Student: The target is the bacterial UPF0235 protein A3K49_06495: MRLTVRVVPNAKRERLLEEEGRVKIYLNAPPVEGAANEALIAFLAEHYQVKRNAVRIISGEKSRTKAVEIKGI

The starting binder is a nanobody: QVQLAESGGGLVQAGGSLRLSCAASGRTSSLNWMGWFRQAPGKERDFVAGIFLGSGRTYYADSVKGRFTITRDNYKNTLYLQMDSLKPEDTAVYYCKGSQRIPGTTEREAVWGQGTLVTVSS

Folding the sequences together gives this model.
């Protein structure tokens, strides 16, 4: 499955909201590229109940809007 | 319900070192990430360093790379920040932050300590 994701870092509460054409994901992690990306992968792996290596950011690693691939779903 | 308590702040001369501690208590197994932030007078809280507790991967703000080291003692549930080559610009209140799971959900919330003051004199 492929998702378009909008990331909101430094949030008080981590959650996922579905929007038309994409999902918005709130993360506790700071807006530091590697930290936000690792937190995103961990969040999506837990949310969809897959292993972390099944989640891959395929574009937008340095952007708040990212394309993500999730294998096994 | 995780509680965080920082310690180790104080007054130090430029070029000196300090080690901060953040003791975590309560449901510490609910944490997946911890980090340090700092707030200088009149400024917002800025990220300093963080660690993912599962992977052990660490991240640093550019301003502290090569000078600060974040570590964690899993047995004591304590996060450390070793601060070397301190500069007057490092003067701030330092806060410990964690990301804890909300029981019965897949959601997480931030938890903060009360802060510890670090003053670096020239």
């Amino acid at each position: 499955m492929r998702l378009t994701v909008r990331v909101v870092p430094n949030a008080k509460r981590e959650r996922l909201l579905e929007e038309e054409g994409r999902v918005k994901i709130y993360l506790n992690a700071p807006p530091v590229e590697g930290a936000a990306n690792e937190a995103l992968i961990a969040f999506l792996a837990e949310h969809y109940q897959v292993k972390r290596n099944a989640v891959r950011i395929i574009s937008g690693e340095k952007s708040r809007t990212k394309a993500v691939e999730i294998k096994g779903i | 319900q995780v509680q965080l308590a920082e310690s180790g702040g104080g007054l130090v001369q430029a070029g000196g070192s300090l080690r901060l501690s953040c003791a975590a208590s309560g449901r510490t197994s609910s944490l997946n990430w911890m980090g340090w932030f700092r707030q200088a007078p009149g400024k917002e809280r800025d990220f300093v360093a963080g660690i993912f507790l599962g992977s052990g991967r660490t991240y640093y703000a550019d301003s502290v790379k090569g000078r600060f080291t974040i570590t964690r003692d899993n047995y004591k549930n304590t996060l450390y920040l070793q601060m070397d080559s301190l500069k007057p610009e490092d003067t701030a209140v330092y806060y410990c932050k964690g990301s804890q799971r909300i029981p019965g959900t897949t959601e997480r919330e931030a938890v903060w300590g009360q802060g510890t003051l670090v003053t670096v004199s020239s």

Where do they meet?

Tutor: All structures and binding changes here are computed, with no measurement to confirm them. Numbering is sequential along each chain, not an antibody scheme. Binder W33, F37 and F47 gather around target loop residue P30, while CDR2 covers target G34, A35, E38 and A39. CDR3 reaches target K12, R13, E14, N28 and E46. Each trial is compared with the best design so far, called the template.

Student: Is W33→V/T106→L worth synthesizing for tighter binding?

Tutor: No, it is predicted to bind far worse. In CDR1, W33 rests on target P30, while T106 in CDR3 only grazes target E46. The variant has no reliable placement, so its contacts are unknown. Valine may be too small to replace a ring against proline, but this trial cannot separate the edits.

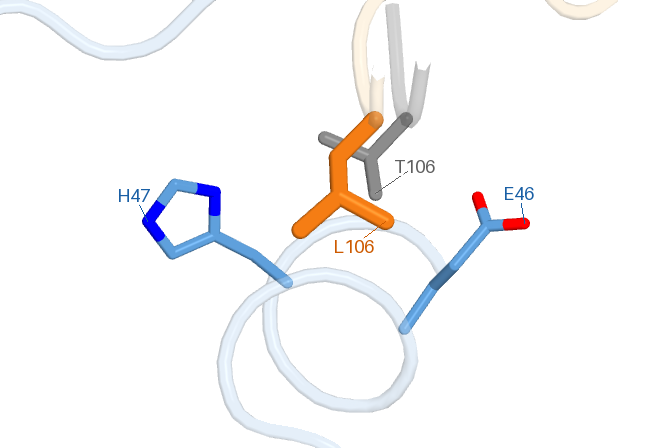
T106→L near target E46 and H47, with the old side chain gray, the new one orange and target residues blue. In every panel, a dashed line is a polar contact in that particular model; the text counts only contacts that most of the models share.

Student: True or false: S99→V/T106→Y changes binding very little.

Tutor: False; predicted binding improves, and this becomes the template. In CDR3, V99 gives up serine's hydrogen bond to target N28, while Y106 lies against target E46, H47 and Q49. Binder W33 gains contacts with target N28 and A29, though binder F37, Y59 and K97 each lose an interaction. Tyrosine's broad surface plausibly helps, but the gain belongs to the pair.

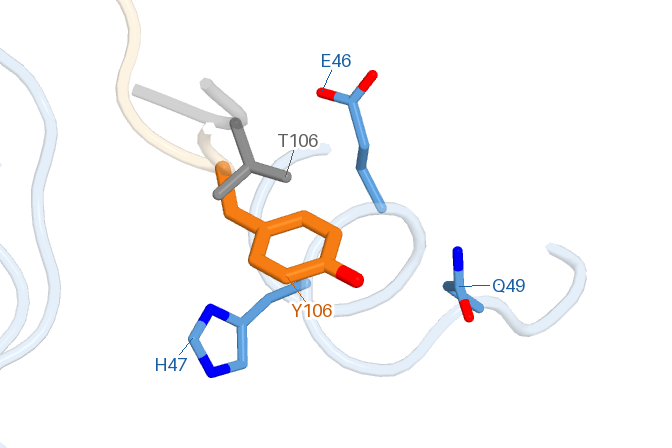
T106→Y beside target E46, H47 and Q49.

Student: How does N32→I/Y59→I affect affinity?

Tutor: Predicted affinity drops sharply. N32 in CDR1 just brushes target A42, whereas Y59 in CDR2 covers target V32, G34 and A35 and hydrogen-bonds to E38. No dependable complex emerges. Branched isoleucine may fit that stretch less well than a flat ring, though either edit could be responsible.

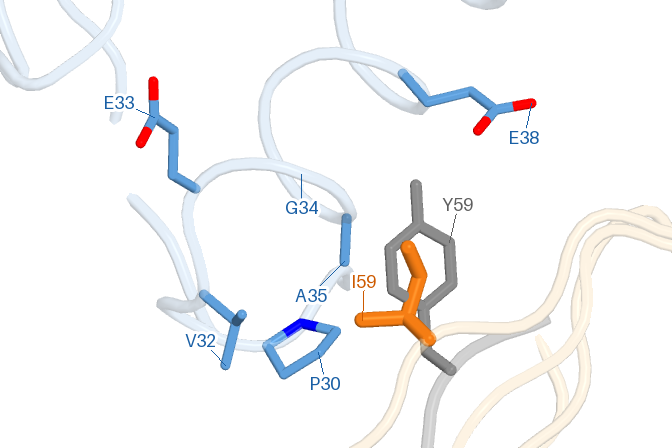
Y59→I near target V32, G34, A35 and E38.

Student: Quick question: does R108→K make it bind better?

Tutor: No, it is expected to bind much worse. In the template, CDR3's R108 pairs backbones with target E14, forms salt bridges with E14 and E46, and hydrogen-bonds to the backbone of A42. The variant cannot be placed with confidence. Lysine keeps the charge, so arginine's reach and forked hydrogen-bonding tip probably matter.

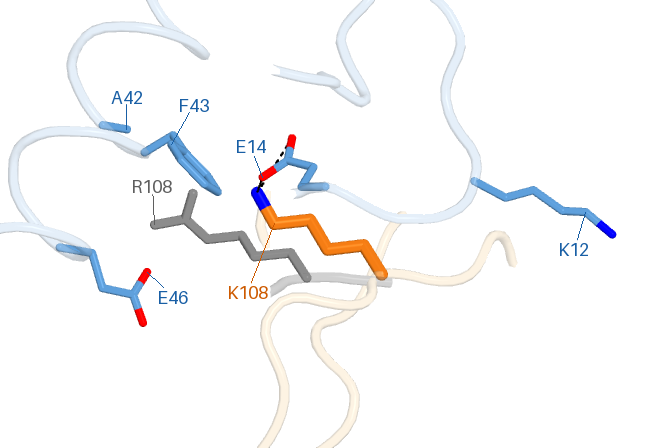
R108→K near target E14, A42 and E46.

Student: Is S55→D/R108→K a stronger binder than the template?

Tutor: No, it is modelled as far weaker, with no trustworthy pose. S55 in CDR2 hydrogen-bonds to target E38, which aspartate might repel. Since R108→K is already damaging alone, the trial shows only that S55→D does not rescue it.

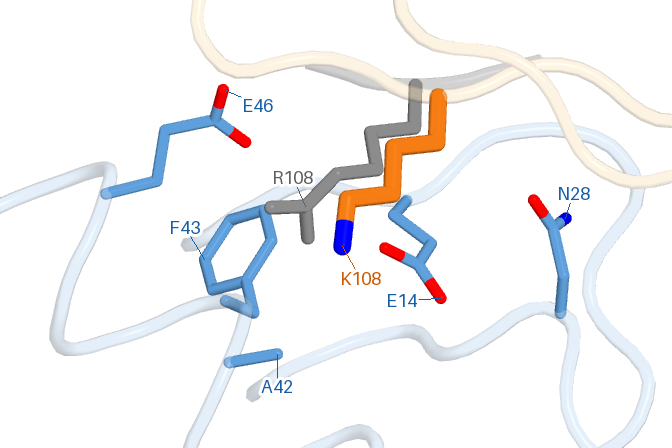
R108→K with target E14, N28, A42, F43 and E46.

Student: Would N32→H/R101→W improve, impair or maintain binding?

Tutor: It is predicted to impair binding severely. Binder H32 sits more fully against target A42 than asparagine does. In CDR3, W101 still touches target E46 but lacks arginine's salt bridge. Charge pairing may be worth more here than added bulk, although neither edit is tested alone.

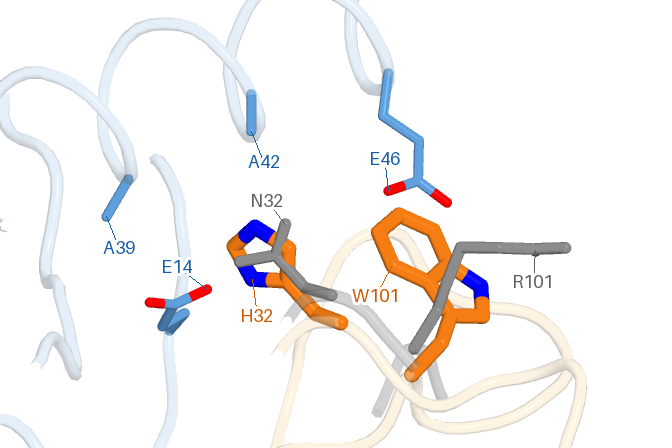
R101→W and N32→H near target E14, A39, A42 and E46.

Student: Would Y59→I/Y106→W be worth making for a tighter grip?

Tutor: No, computed binding is far worse. The edits replace binder Y59, on target V32, G34, A35 and E38, and binder Y106, on target E46, H47 and Q49. The new contacts are unresolved. A second setback involving I59 casts suspicion on it without clearing tryptophan.

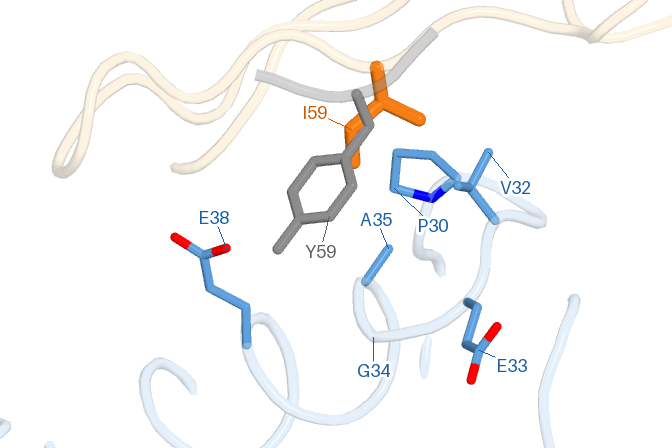
Y59→I alongside target P30, V32, G34, A35 and E38.

Student: True or false: F52→L makes little difference to binding.

Tutor: False; predicted binding deteriorates greatly. F52 in CDR2 spans target P30, A35, E38 and A39, linking loop and helix, and the leucine variant finds no convincing pose. Leucine is also hydrophobic, so this lone edit suggests that the ring's size and flatness count.

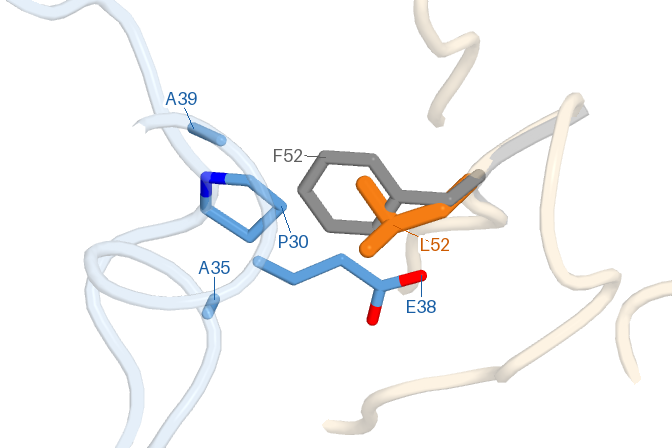
F52→L, with the variant laid onto the earlier design's pose, near target P30, A35, E38 and A39.

Student: What does I102→T/E107→D do to affinity?

Tutor: Modelled affinity falls steeply. Both CDR3 residues hold target R13, I102 by nonpolar contact and E107 by contact and a salt bridge; E107 also touches target R15. The variant's placement is uncertain. Threonine offers less greasy surface and aspartate less reach, so either could loosen that hold.

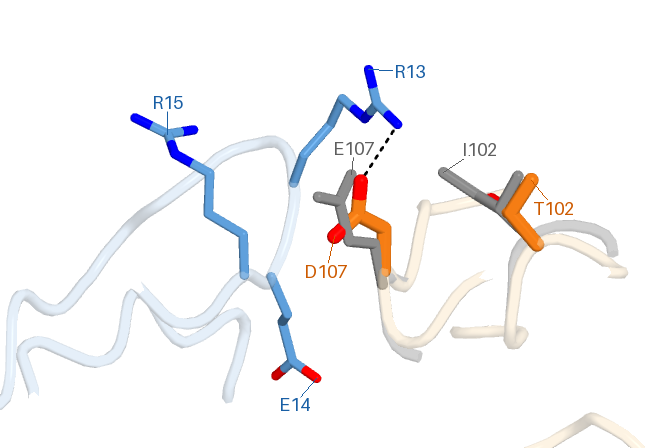
E107→D and I102→T near target R13, E14 and R15.

Student: Does Y59→F make it bind better?

Tutor: Yes, predicted binding goes up, and the edit joins the template. Binder F59 still covers target V32, G34 and A35, and now leans on E38 instead of hydrogen-bonding to it. Only a hydroxyl is removed, so the ring appears to be the useful part. Perhaps that bond does not repay the cost of stripping water from its polar partners.

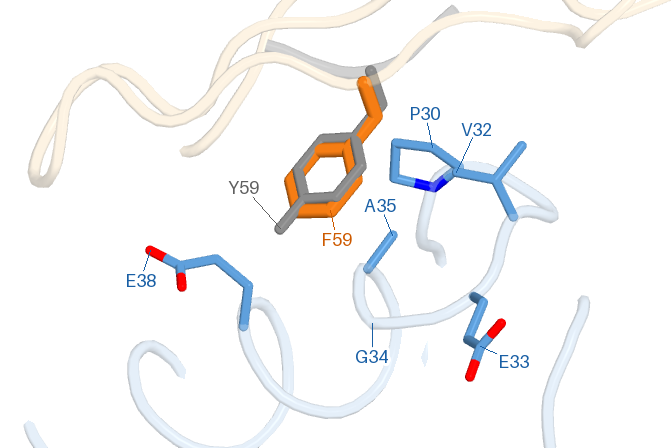
Y59→F beside target V32, G34, A35 and E38.

Student: Is F52→D/E109→V stronger than this template?

Tutor: No, far weaker in the prediction, with no reliable complex. Aspartate replaces binder F52's ring over target P30, A35 and A39 and could be repelled by target E38. In CDR3, valine cannot keep E109's salt bridge to target R13. Both losses may contribute.

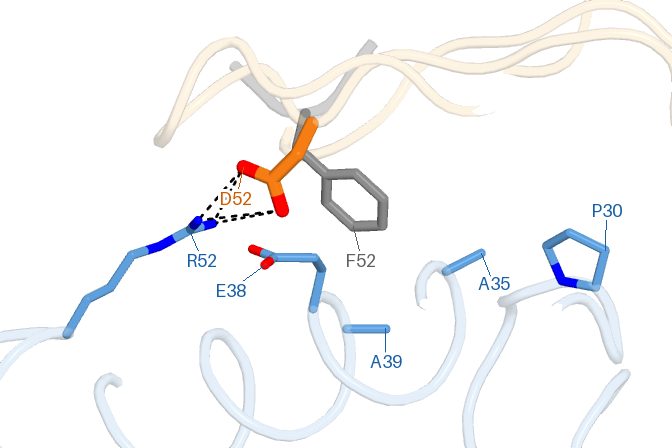
F52→D near target P30, A35, E38, A39 and R52.

Student: What is your estimate for F52→L/G54→V: better, worse or unchanged?

Tutor: Binding is expected to be much worse. G54 in CDR2 hydrogen-bonds through its backbone to target R52, and valine might distort that geometry. But the variant has no settled pose and F52→L is harmful alone, so valine's own effect is unknown.

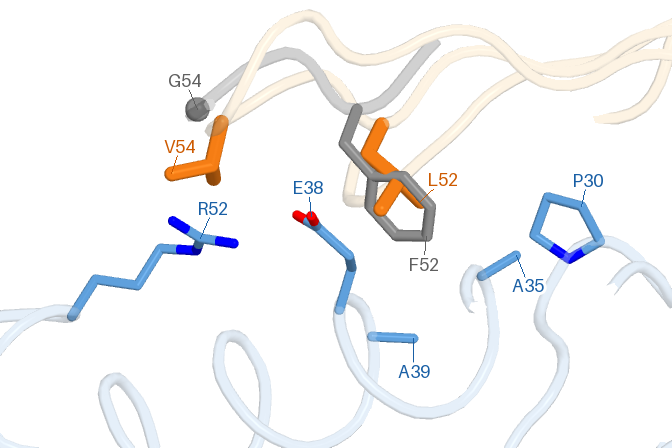
F52→L and G54→V near target P30, A35, E38, A39 and R52.

Student: If I want tighter binding, should I synthesize F59→N/Y106→D?

Tutor: No, it is predicted to bind far worse. Binder F59 covers target V32, G34, A35 and E38, and binder Y106 lies on target E46 and H47. The new contacts cannot be read reliably. Small polar residues presumably cover less surface, and D106 would bring negative charge toward target E46.

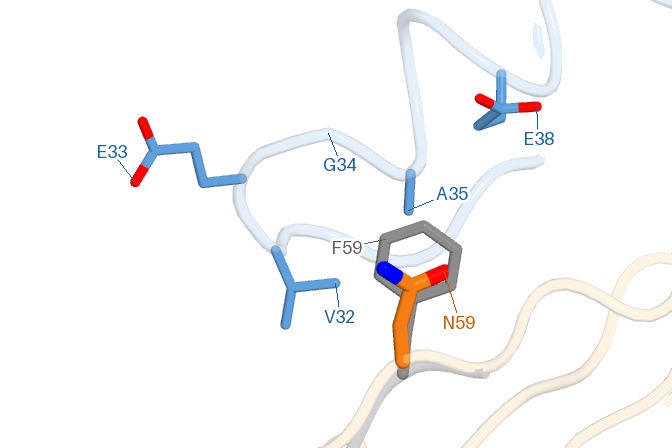
F59→N near target V32, G34, A35 and E38.

Student: True or false: R108→M/A110→S leaves binding about the same.

Tutor: False; computed binding deteriorates badly. Binder M108 touches target E14 and N28 but loses the salt bridges and the bond to target A42, and its backbone pairing shifts from target E14 to K12. In CDR3, A110 skims target K12 and N28, whereas S110 makes no lasting contact. Among other shifts, binder R101 gains a salt bridge to target E14 and binder I102 leaves target R13. Losing arginine is the likelier cause, though it is not isolated here.

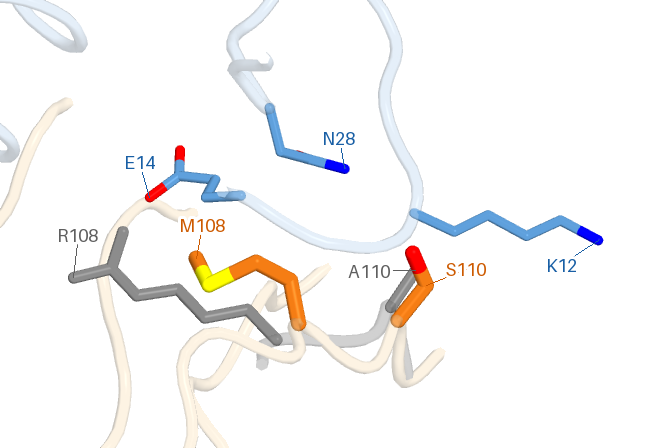
R108→M and A110→S, with the old binder laid onto the new pose, near target K12, E14 and N28.

Student: Evaluate the effect of N32→S/R57→L on affinity.

Tutor: Predicted affinity increases, and both edits enter the template. Binder N32 only brushes target E14 and A42, and S32 has no consistent contact. In CDR2, L57 stays against target E38 without arginine's salt bridge. The contacts do not explain the gain, and neither edit can take sole credit.

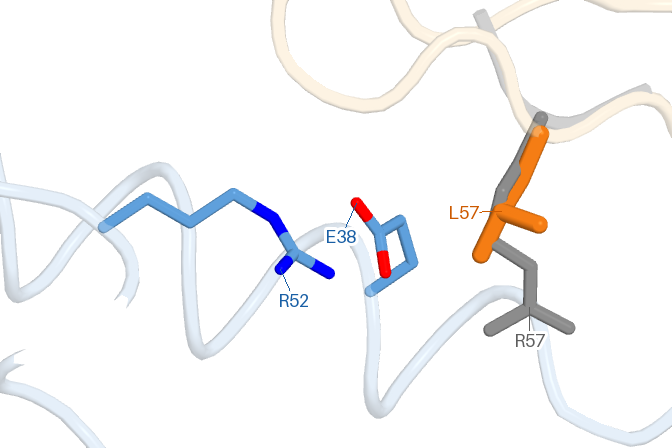
R57→L beside target E38 and R52.

Student: Does F59→Y/R108→G improve binding?

Tutor: No, modelled binding is far worse, with no credible pose. Y59 restores the less favored hydroxyl near target E38. Glycine removes the side chain linking binder position 108 to target E14, A42 and E46, and may make CDR3 floppier. The earlier single edits suggest that both changes hurt.

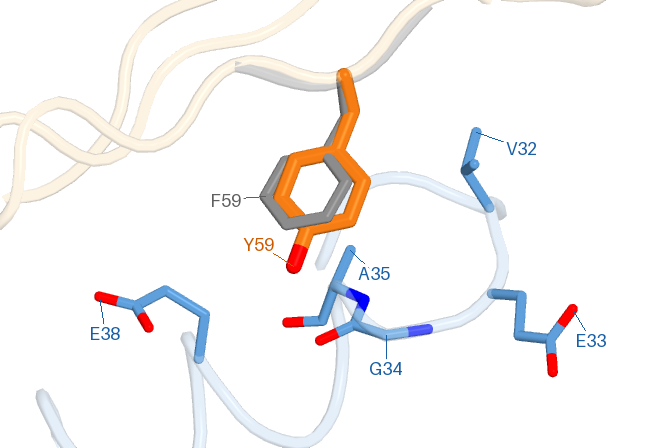
F59→Y, with the variant laid onto the earlier design's pose, near target V32, G34, A35 and E38.

Student: Which design is best overall?

Tutor: The one carrying N32→S/R57→L/Y59→F/S99→V/T106→Y, predicted with a confident interface to bind far better than the start: QVQLAESGGGLVQAGGSLRLSCAASGRTSSLSWMGWFRQAPGKERDFVAGIFLGSGLTFYADSVKGRFTITRDNYKNTLYLQMDSLKPEDTAVYYCKGVQRIPGTYEREAVWGQGTLVTVSS

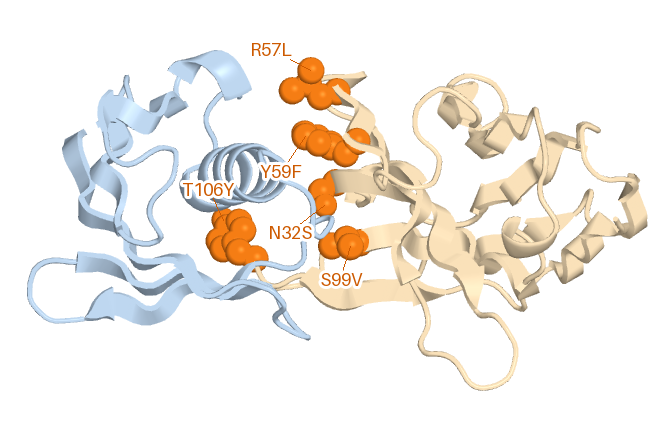
The final complex, with the target pale blue, the binder pale orange and side chains that differ from the start as orange spheres.

Student: What does this target want from a binder?

Tutor: The predictions favor aromatic rings over the target's P30 loop and adjoining helix, supplied by binder W33, F47, F52 and F59. Single edits favor phenylalanine over leucine at 52 and over tyrosine at 59. Target E38 keeps a hydrogen bond from binder S55 but accepts nonpolar neighbors at 57 and 59.

In CDR3, they favor long, complementary charged side chains: R108 between target E14 and E46, R101 at target E46, and E107 and E109 at target R13. Binder I102 adds nonpolar contact with target R13, and binder Y106 covers target E46 and H47. Of these, only R108 is tested alone, so the others are less certain.

The predictions argue against shrinking the interface rings, placing acids beside the target's glutamates, and replacing binder R108, even with lysine.